# Antibody Fv variants against a PadR-family transcription regulator

A tryptophan on a β-strand, with tyrosine and proline for neighbours, is the most distinctive residue of this site on the target, a PadR N-terminal domain-containing transcription regulator. The rest of the site is largely helical, partly hydrophobic and partly charged.

Target sequence: MSINKYFRHTPAFILLFLAQKPAYGALLFKRLDEEMPFNLIDTPALYRALNSLEKEGAIEAYWDTSEPGPAKKWYQITQKGMEKLSVLKQDIEKRKKDLDFFLETYGELQIWN

Starting Fv: VH: QITLKESGPTLVKPTQTLTLTCTFSGFSLSTSMVGVSWIRQPPGKALEWLASIWFLDTTKNNPSLKSRLTVTKDTSKNQVVLTMTNMDPVDTATYYCARTGDRPPEAGAFAIWGQGTLVTVSS VL: DIQMTQSPSSLSTSVGDRVTITCRASQDIDDELAWYQQKPGKAPKLLIYAASRLQSGVASRFSGSGSGTDFTFTISSLQPEDVATYFCQQGFTTSYTFGQGTKLEIK

This is the structural model for those sequences.
């Protein structure tokens, strides 16, 4: 956010992408950054949200030690995470209705140029 | 141990709806962390992903075909069903169902494939 | 979507030779790339996942390397049973896409 606020939908997008397939943090960030048209989620925000979602049981970890170097912490969505994603979708639908109202109302204004 | 098998019609007329069933054994889509996908291959051409369904009932269709595709599952029968509407001769292909690996690092690749079923779309 | 460009389209070589096939992604896909072998009339067989990891039960003469956009598949010493079409697939997104394939033949 240009005004230094957190992006309120960070947990929703994390759960959305993990509902498609598991990911470790850096992989998830790369997907978010490449697939979202206007990604506002930075790496600190991503890891804060991952930690919170894990603590509440919406996602769970799998440690991959099959390659040399530090183990990779993979995340995968749980049933509780899918329930949360459904609630977050409903909230997003309400926010979209407000944004649609804004754009429609703006378009009804008579603009001098 | 783990098997997938496609079943359904082998000949379909243009405009008809194709329904294909993938019957699987050796795993449960409700308890295994896997996805099942439908993938087709026109004769002599590249594979094309059609649609996927995952263990928690999320689905995704190929955007180029999305309005034509429906994927559902029947957990009690260990089946995934593809429905594809408005068939055209260009849809003639071998249709496969395939499953990803069951560990998170393997989830981007298709470890297990059915034998495939050739579907011909002709008048 | 992510285009996968594979080269060469066909290759004819001798038993015992080293075979190299390349795959290029239209965008960075990290290491989310798989290699498959397909024989005529048969389903694809997974050989390599995550760019370089050998699938269980696959011969050690098969290997893969690369990350980002450029990937290489290698057969260290070609065997007669390796005559097949080989292709790559990206799994970075769940809109999976496949290379057009490389037909491998023996002289």
């Amino acid at each position: 956010m240009s005004i230094n606020k957190y992006f309120r939908h960070t947990p929703a997008f994390i759960l959305l992408f993990l509902a498609q397939k598991p990911a470790y943090g850096a992989l998830l960030f790369k997907r978010l950054d490449e697939e979202m048209p206007f990604n506002l989620i930075d790496t600190p925000a991503l890891y804060r949200a991952l930690n919170s979602l894990e603590k509440e049981g919406a996602i769970e970890a799998y440690w991959d030690t099959s390659e040399p170097g530090p183990a990779k912490k993979w995340y995968q969505i749980t049933q509780k995470g899918m329930e949360k994603l459904s609630v977050l979708k409903q909230d997003i639908e309400k926010r979209k209705k407000d944004l649609d109202f804004f754009l429609e109302t703006y378009g009804e204004l008579q603009i001098w140029n | 141990q783990i098997t997938l098998k496609e079943s359904g019609p082998t000949l379909v007329k243009p405009t008809q709806t194709l329904t294909l069933t993938c019957t699987f054994s050796g795993f449960s889509l409700s308890t295994s962390m896997v996805g099942v996908s439908w993938i087709r291959q026109p004769p002599g051409k590249a594979l094309e992903w059609l649609a996927s369904i995952w263990f928690l009932d999320t689905t995704k269709n190929n955007p180029s075909l999305k309005s034509r595709l429906t994927v559902t599952k029947d957990t009690s029968k260990n089946q995934v069903v593809l429905t594809m509407t408005n068939m055209d001769p260009v849809d003639t292909a071998t249709y496969y169902c395939a499953r990803t690996g069951d560990r998170p690092p393997e989830a981007g690749a298709f470890a297990i494939w059915g034998q495939g079923t050739l579907v011909t779309v002709s008048s | 979507d992510i285009q996968m460009t594979q080269s060469p389209s066909s290759l004819s070589t001798s038993v015992g030779d080293r075979v190299t096939i390349t795959c290029r992604a239209s965008q960075d896909i990290d290491d989310e790339l798989a290699w498959y072998q397909q024989k005529p009339g048969k389903a694809p067989k997974l050989l390599i996942y995550a760019a370089s990891r050998l699938q269980s039960g696959v011969a050690s003469r098969f290997s893969g390397s690369g990350s980002g956009t450029d990937f290489t598949f290698t057969i260290s010493s070609l065997q007669p049973e390796d005559v097949a079409t080989y292709f790559c697939q990206q799994g970075f997104t769940t809109s999976y896409t496949f290379g057009q394939g490389t037909k491998l033949e023996i002289k």

All structures and outcomes here are computed from predicted interfaces, not measured. Antibody residues carry H: or L: for the heavy or light chain, and target residues have no prefix. Numbering is sequential along each chain.

1. H:R103W in CDR-H3, compared with the starting design, produces looser predicted binding. The arginine rests against Tyr62, whereas the tryptophan only grazes Asp64 and Ser66. Nearby H:Pro105 also loses Tyr62 and Asp64, so the rigid indole probably unsettles the loop where a flexible side chain fits. The start remains the running best.

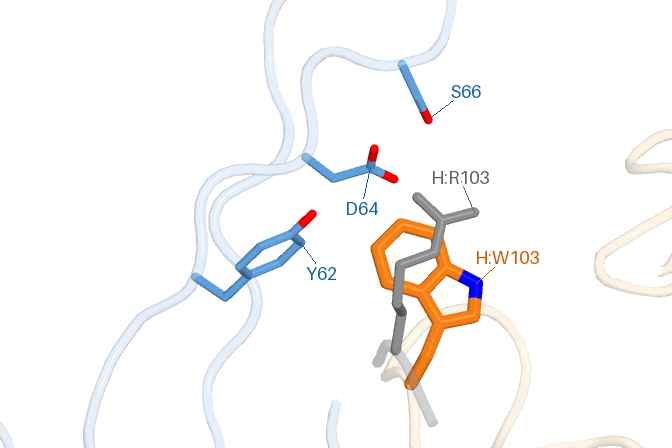
H:R103W beside Tyr62, Asp64 and Ser66, with the old side chain gray, the new one orange and target residues blue. Dashes in these pictures mark polar contacts in a single prediction; some don't hold up in repeat predictions, and the text doesn't count them.

2. The model suggests that H:M33Y with H:P104Y leaves affinity far lower than before. In the running best, H:Met33 of CDR-H1 touches Gln76, and H:Pro104 of CDR-H3 nestles among Pro22, Tyr62 and Trp74. The mutant cannot be placed reliably, so its contacts are unknown. Tyrosine may be too large for the proline's niche, but either replacement could be responsible, and neither is kept.

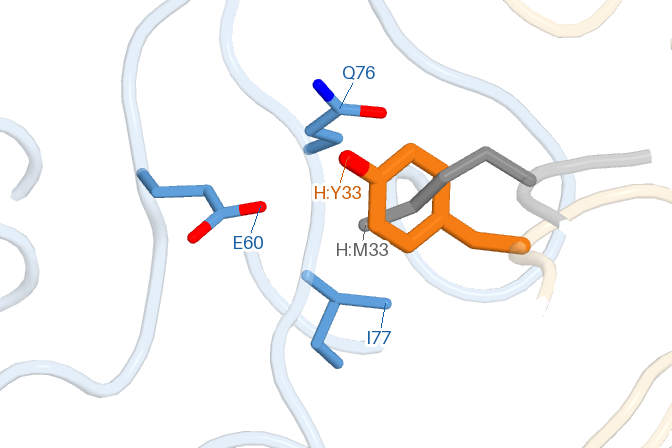
H:M33Y, laid onto the earlier design's pose, with Glu60, Gln76 and Ile77.

3. The mutant combining H:P104Y and L:F92D is dropped, as it is predicted to bind far worse. L:Phe92 of CDR-L3 lies across Leu27, Lys30, Arg31 and Glu34, and aspartate would exchange that broad nonpolar face for a charge near Glu34. Again no dependable pose emerges. Suspicion falls on H:P104Y, shared with the previous mutant, but it is not tested alone.

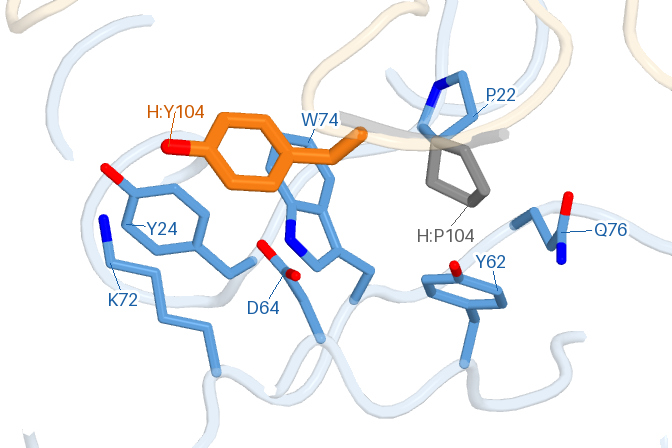
H:P104Y, laid onto the earlier design's pose, with target residues including Pro22, Tyr62 and Trp74.

4. H:F55V with L:F92L produces tighter predicted binding than the running best. In CDR-H2, H:Phe55 hardly reaches Ile77, while the smaller valine settles against Met82, which H:Met33 now meets too. L:Leu92 keeps Leu27 and Lys30, gives up Arg31 and Glu34, and moves its backbone hydrogen bond from Arg31 to Lys21. H:Lys60 gains a salt bridge to Glu35, although it also nears the like-charged Arg31, and L:Glu32 loses its bridge to Lys21. A better hydrophobic fit around Met82 is plausible, but this mutant cannot apportion the credit. Both replacements carry forward.

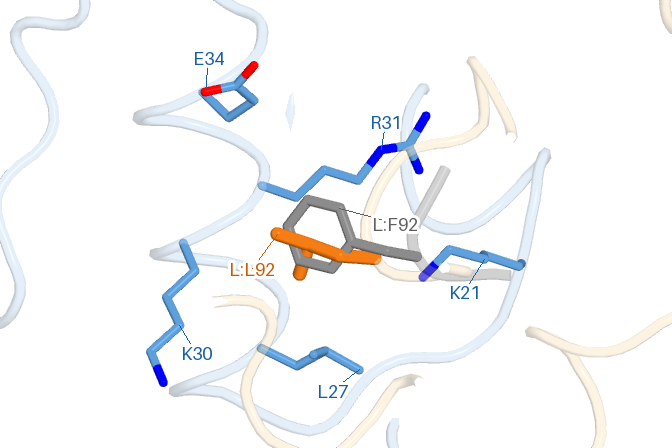
L:F92L with Lys21, Leu27, Lys30, Arg31 and Glu34.

5. The model suggests that H:P105I leaves affinity lower than before. This CDR-H3 proline fits against Tyr62, Asp64 and Trp74, but isoleucine merely brushes Glu67 and Trp74, and H:Ala107 comes away from Pro22. Hydrophobicity alone seems insufficient, perhaps because the ring also sets the loop's shape. Proline stays.

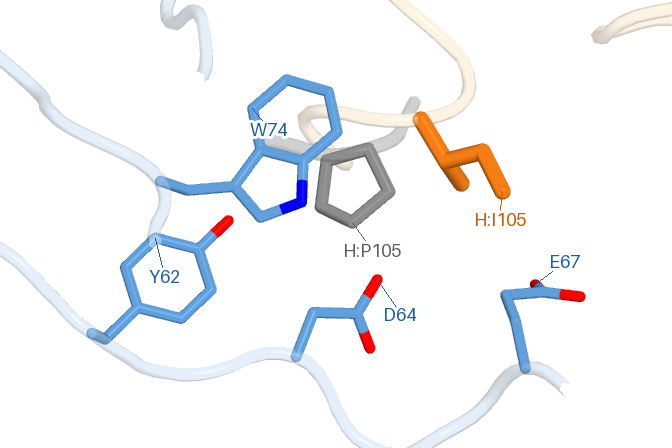
H:P105I with Tyr62, Asp64, Glu67 and Trp74.

6. The L:T94N mutant is discarded, with far worse computed binding. In CDR-L3, the threonine hydrogen-bonds to Gln20 and Arg31 and lies against both, as well as Lys21. Asparagine gives no trustworthy pose. It is also polar, but presumably cannot reproduce the compact arrangement of hydroxyl and methyl that suits this spot.

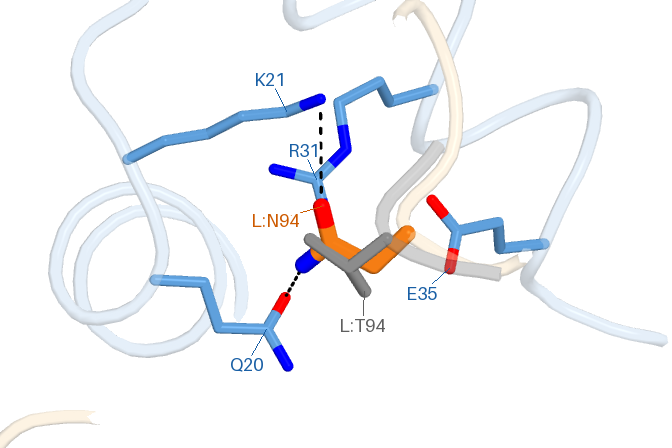
L:T94N with Gln20, Lys21, Arg31 and Glu35.

7. L:Q27V in CDR-L1 produces tighter modelled binding and joins the running best. The glutamine's hydrogen bond to Glu34 gives way to valine packing against the same residue. H:Pro104 picks up Gln76, and L:Leu92 takes over packing against Arg31 from L:Thr94. A hydrogen bond that competes with water is often worth little, which may explain why the exchange pays.

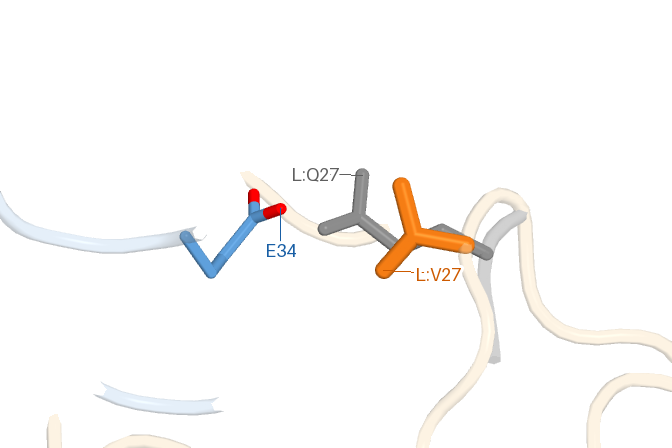
L:Q27V beside Glu34.

8. The model suggests that L:L92F leaves affinity about where it was. The restored phenylalanine reaches Glu34, its backbone bonds to Arg31 instead of Lys21, and L:Glu32 regains its salt bridge to Lys21, while contacts such as L:Ile2 with Glu34 lapse. Either hydrophobic residue appears to serve, which points to H:F55V as the likelier source of the gain in mutant 4. Leucine stays.

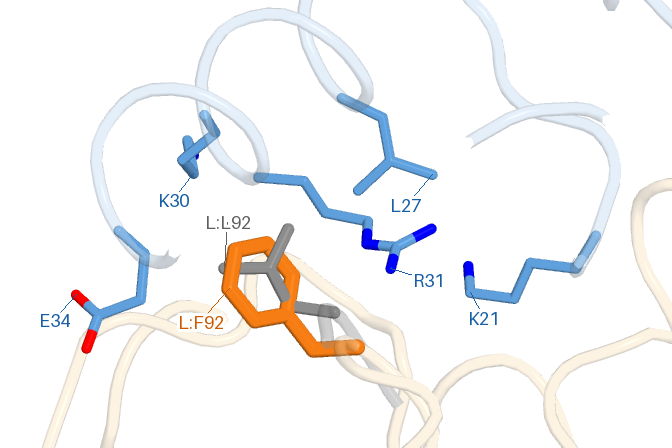
L:L92F with Lys21, Leu27, Lys30, Arg31 and Glu34.

9. The H:W54G mutant is dropped, being predicted to bind far worse. This CDR-H2 tryptophan lies against Gln20 and hydrogen-bonds to its backbone, whereas glycine makes no lasting contact. The indole supplies both a broad surface and a hydrogen-bond donor, and their loss probably explains the result, perhaps along with a floppier loop.

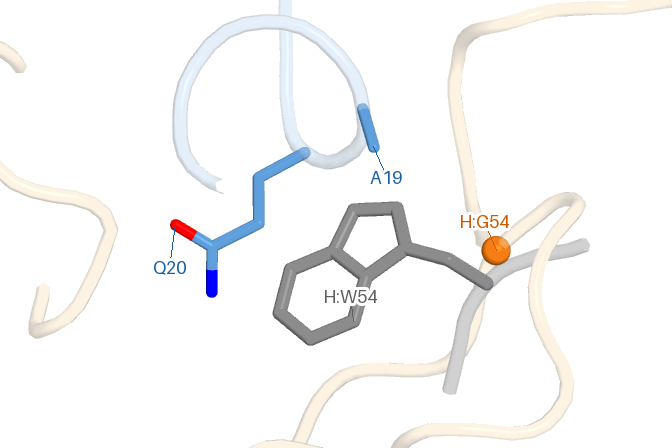
H:W54G with Ala19 and Gln20.

10. L:T94D, compared with the running best, produces far looser predicted binding. Threonine engages Gln20, Lys21 and Arg31, but the aspartate mutant cannot be docked with any certainty. An acid might seem suited to those basic neighbours, though Glu35 is also close. Since neutral asparagine fares badly too, lost shape is a likelier common cause than charge. Threonine stays.

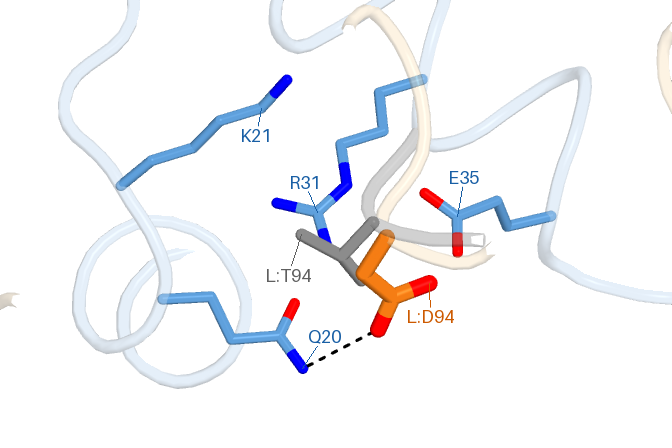
L:T94D with Gln20, Lys21, Arg31 and Glu35.

11. The model suggests that L:G91E in CDR-L3 leaves affinity lower than before. The backbone hydrogen bond to Lys21 survives, but the new side chain finds no partner. Although L:Glu32 recovers its bridge to Lys21, packing is lost at H:Pro104, H:Pro105 and L:Val27. The local contacts do not explain the decline, which may reflect a small shift of the whole Fv. Glycine stays.

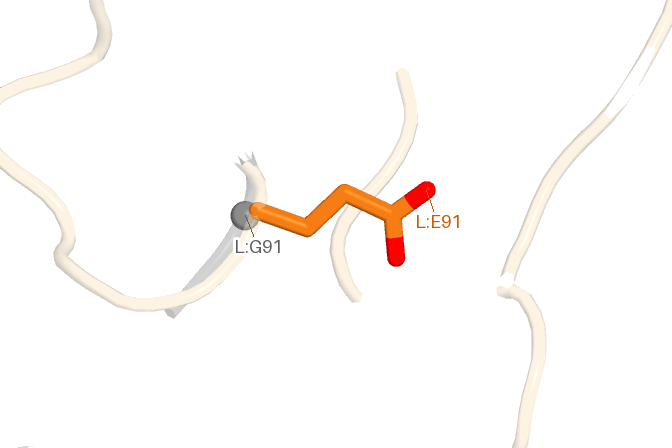
L:G91E, with no target residue close enough to be drawn.

12. The H:T58I mutant is a keeper, expected to bind the target better. In the running best this CDR-H2 threonine has no persistent contact, while isoleucine reaches Leu16. H:Leu56 also gains Leu85, and L:Thr94 again leans on Arg31. Isoleucine keeps the β-branch and adds nonpolar reach, which seems to suit these helical leucines.

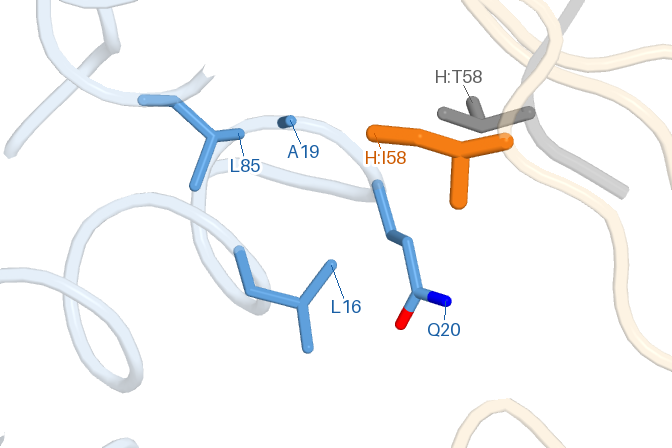
H:T58I with Leu16, Ala19, Gln20 and Leu85.

13. H:K60N produces looser computed binding than the new running best. The CDR-H2 lysine pairs with Glu35, while the shorter, neutral asparagine holds on to nothing. H:Ala107 also loses Pro22, and L:Asp31 its hydrogen bond to Tyr24. The salt bridge apparently outweighs any repulsion from Arg31, and lysine stays.

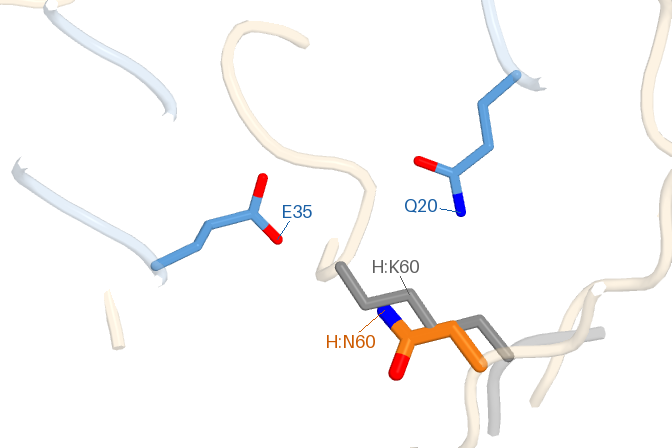
H:K60N with Gln20 and Glu35.

14. The model suggests that L:D30E with L:E32F, both in CDR-L1, leaves affinity lower than before. L:Glu30 keeps the aspartate's hydrogen bond to Tyr24 and still touches Lys30, but loses the salt bridge to it and the contact with Leu27. L:Phe32 retains Leu27 and adds Tyr24, while H:Pro105 slips off Trp74 and H:Met33 off Met82. The lost charge pair may matter, but the replacements cannot be judged separately, and neither is kept.

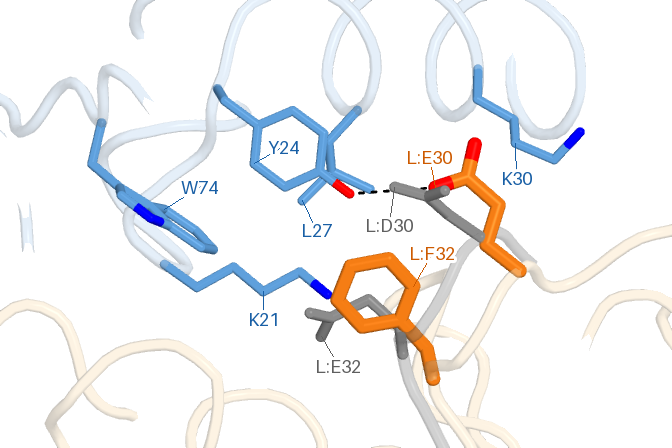
L:D30E and L:E32F with Lys21, Tyr24, Leu27, Lys30 and Trp74.

The best design overall is mutant 12, carrying H:F55V, H:T58I, L:Q27V and L:F92L. It is predicted to bind far better than the start, with a confidently modelled interface.

Final Fv: VH: QITLKESGPTLVKPTQTLTLTCTFSGFSLSTSMVGVSWIRQPPGKALEWLASIWVLDITKNNPSLKSRLTVTKDTSKNQVVLTMTNMDPVDTATYYCARTGDRPPEAGAFAIWGQGTLVTVSS VL: DIQMTQSPSSLSTSVGDRVTITCRASVDIDDELAWYQQKPGKAPKLLIYAASRLQSGVASRFSGSGSGTDFTFTISSLQPEDVATYFCQQGLTTSYTFGQGTKLEIK

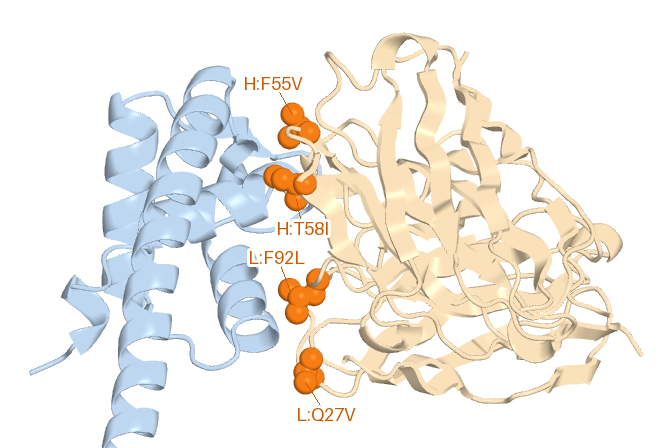
The final complex, with the target pale blue, the binder pale orange and side chains that differ from the start as orange spheres.

The predictions favor a binder that holds Gln20 with both chains, through a tryptophan at H:54 and a threonine at L:94. For the patch around Tyr62 and Trp74 they prefer proline at H:105 and, less certainly, H:104, with arginine rather than tryptophan at H:103. Branched aliphatic residues at H:55, H:56 and H:58 suit the helical surface of Leu16, Met82 and Leu85. Valine suits L:27, and either leucine or phenylalanine serves at L:92. Charges appear useful where they have partners, as H:Lys60 has in Glu35 and, on less direct evidence, L:Asp30 in Lys30. The models argue against stripping the side chain from H:54, putting asparagine or aspartate at L:94, adding an unpaired acid at L:91, or crowding CDR-H3 with bulky hydrophobic residues.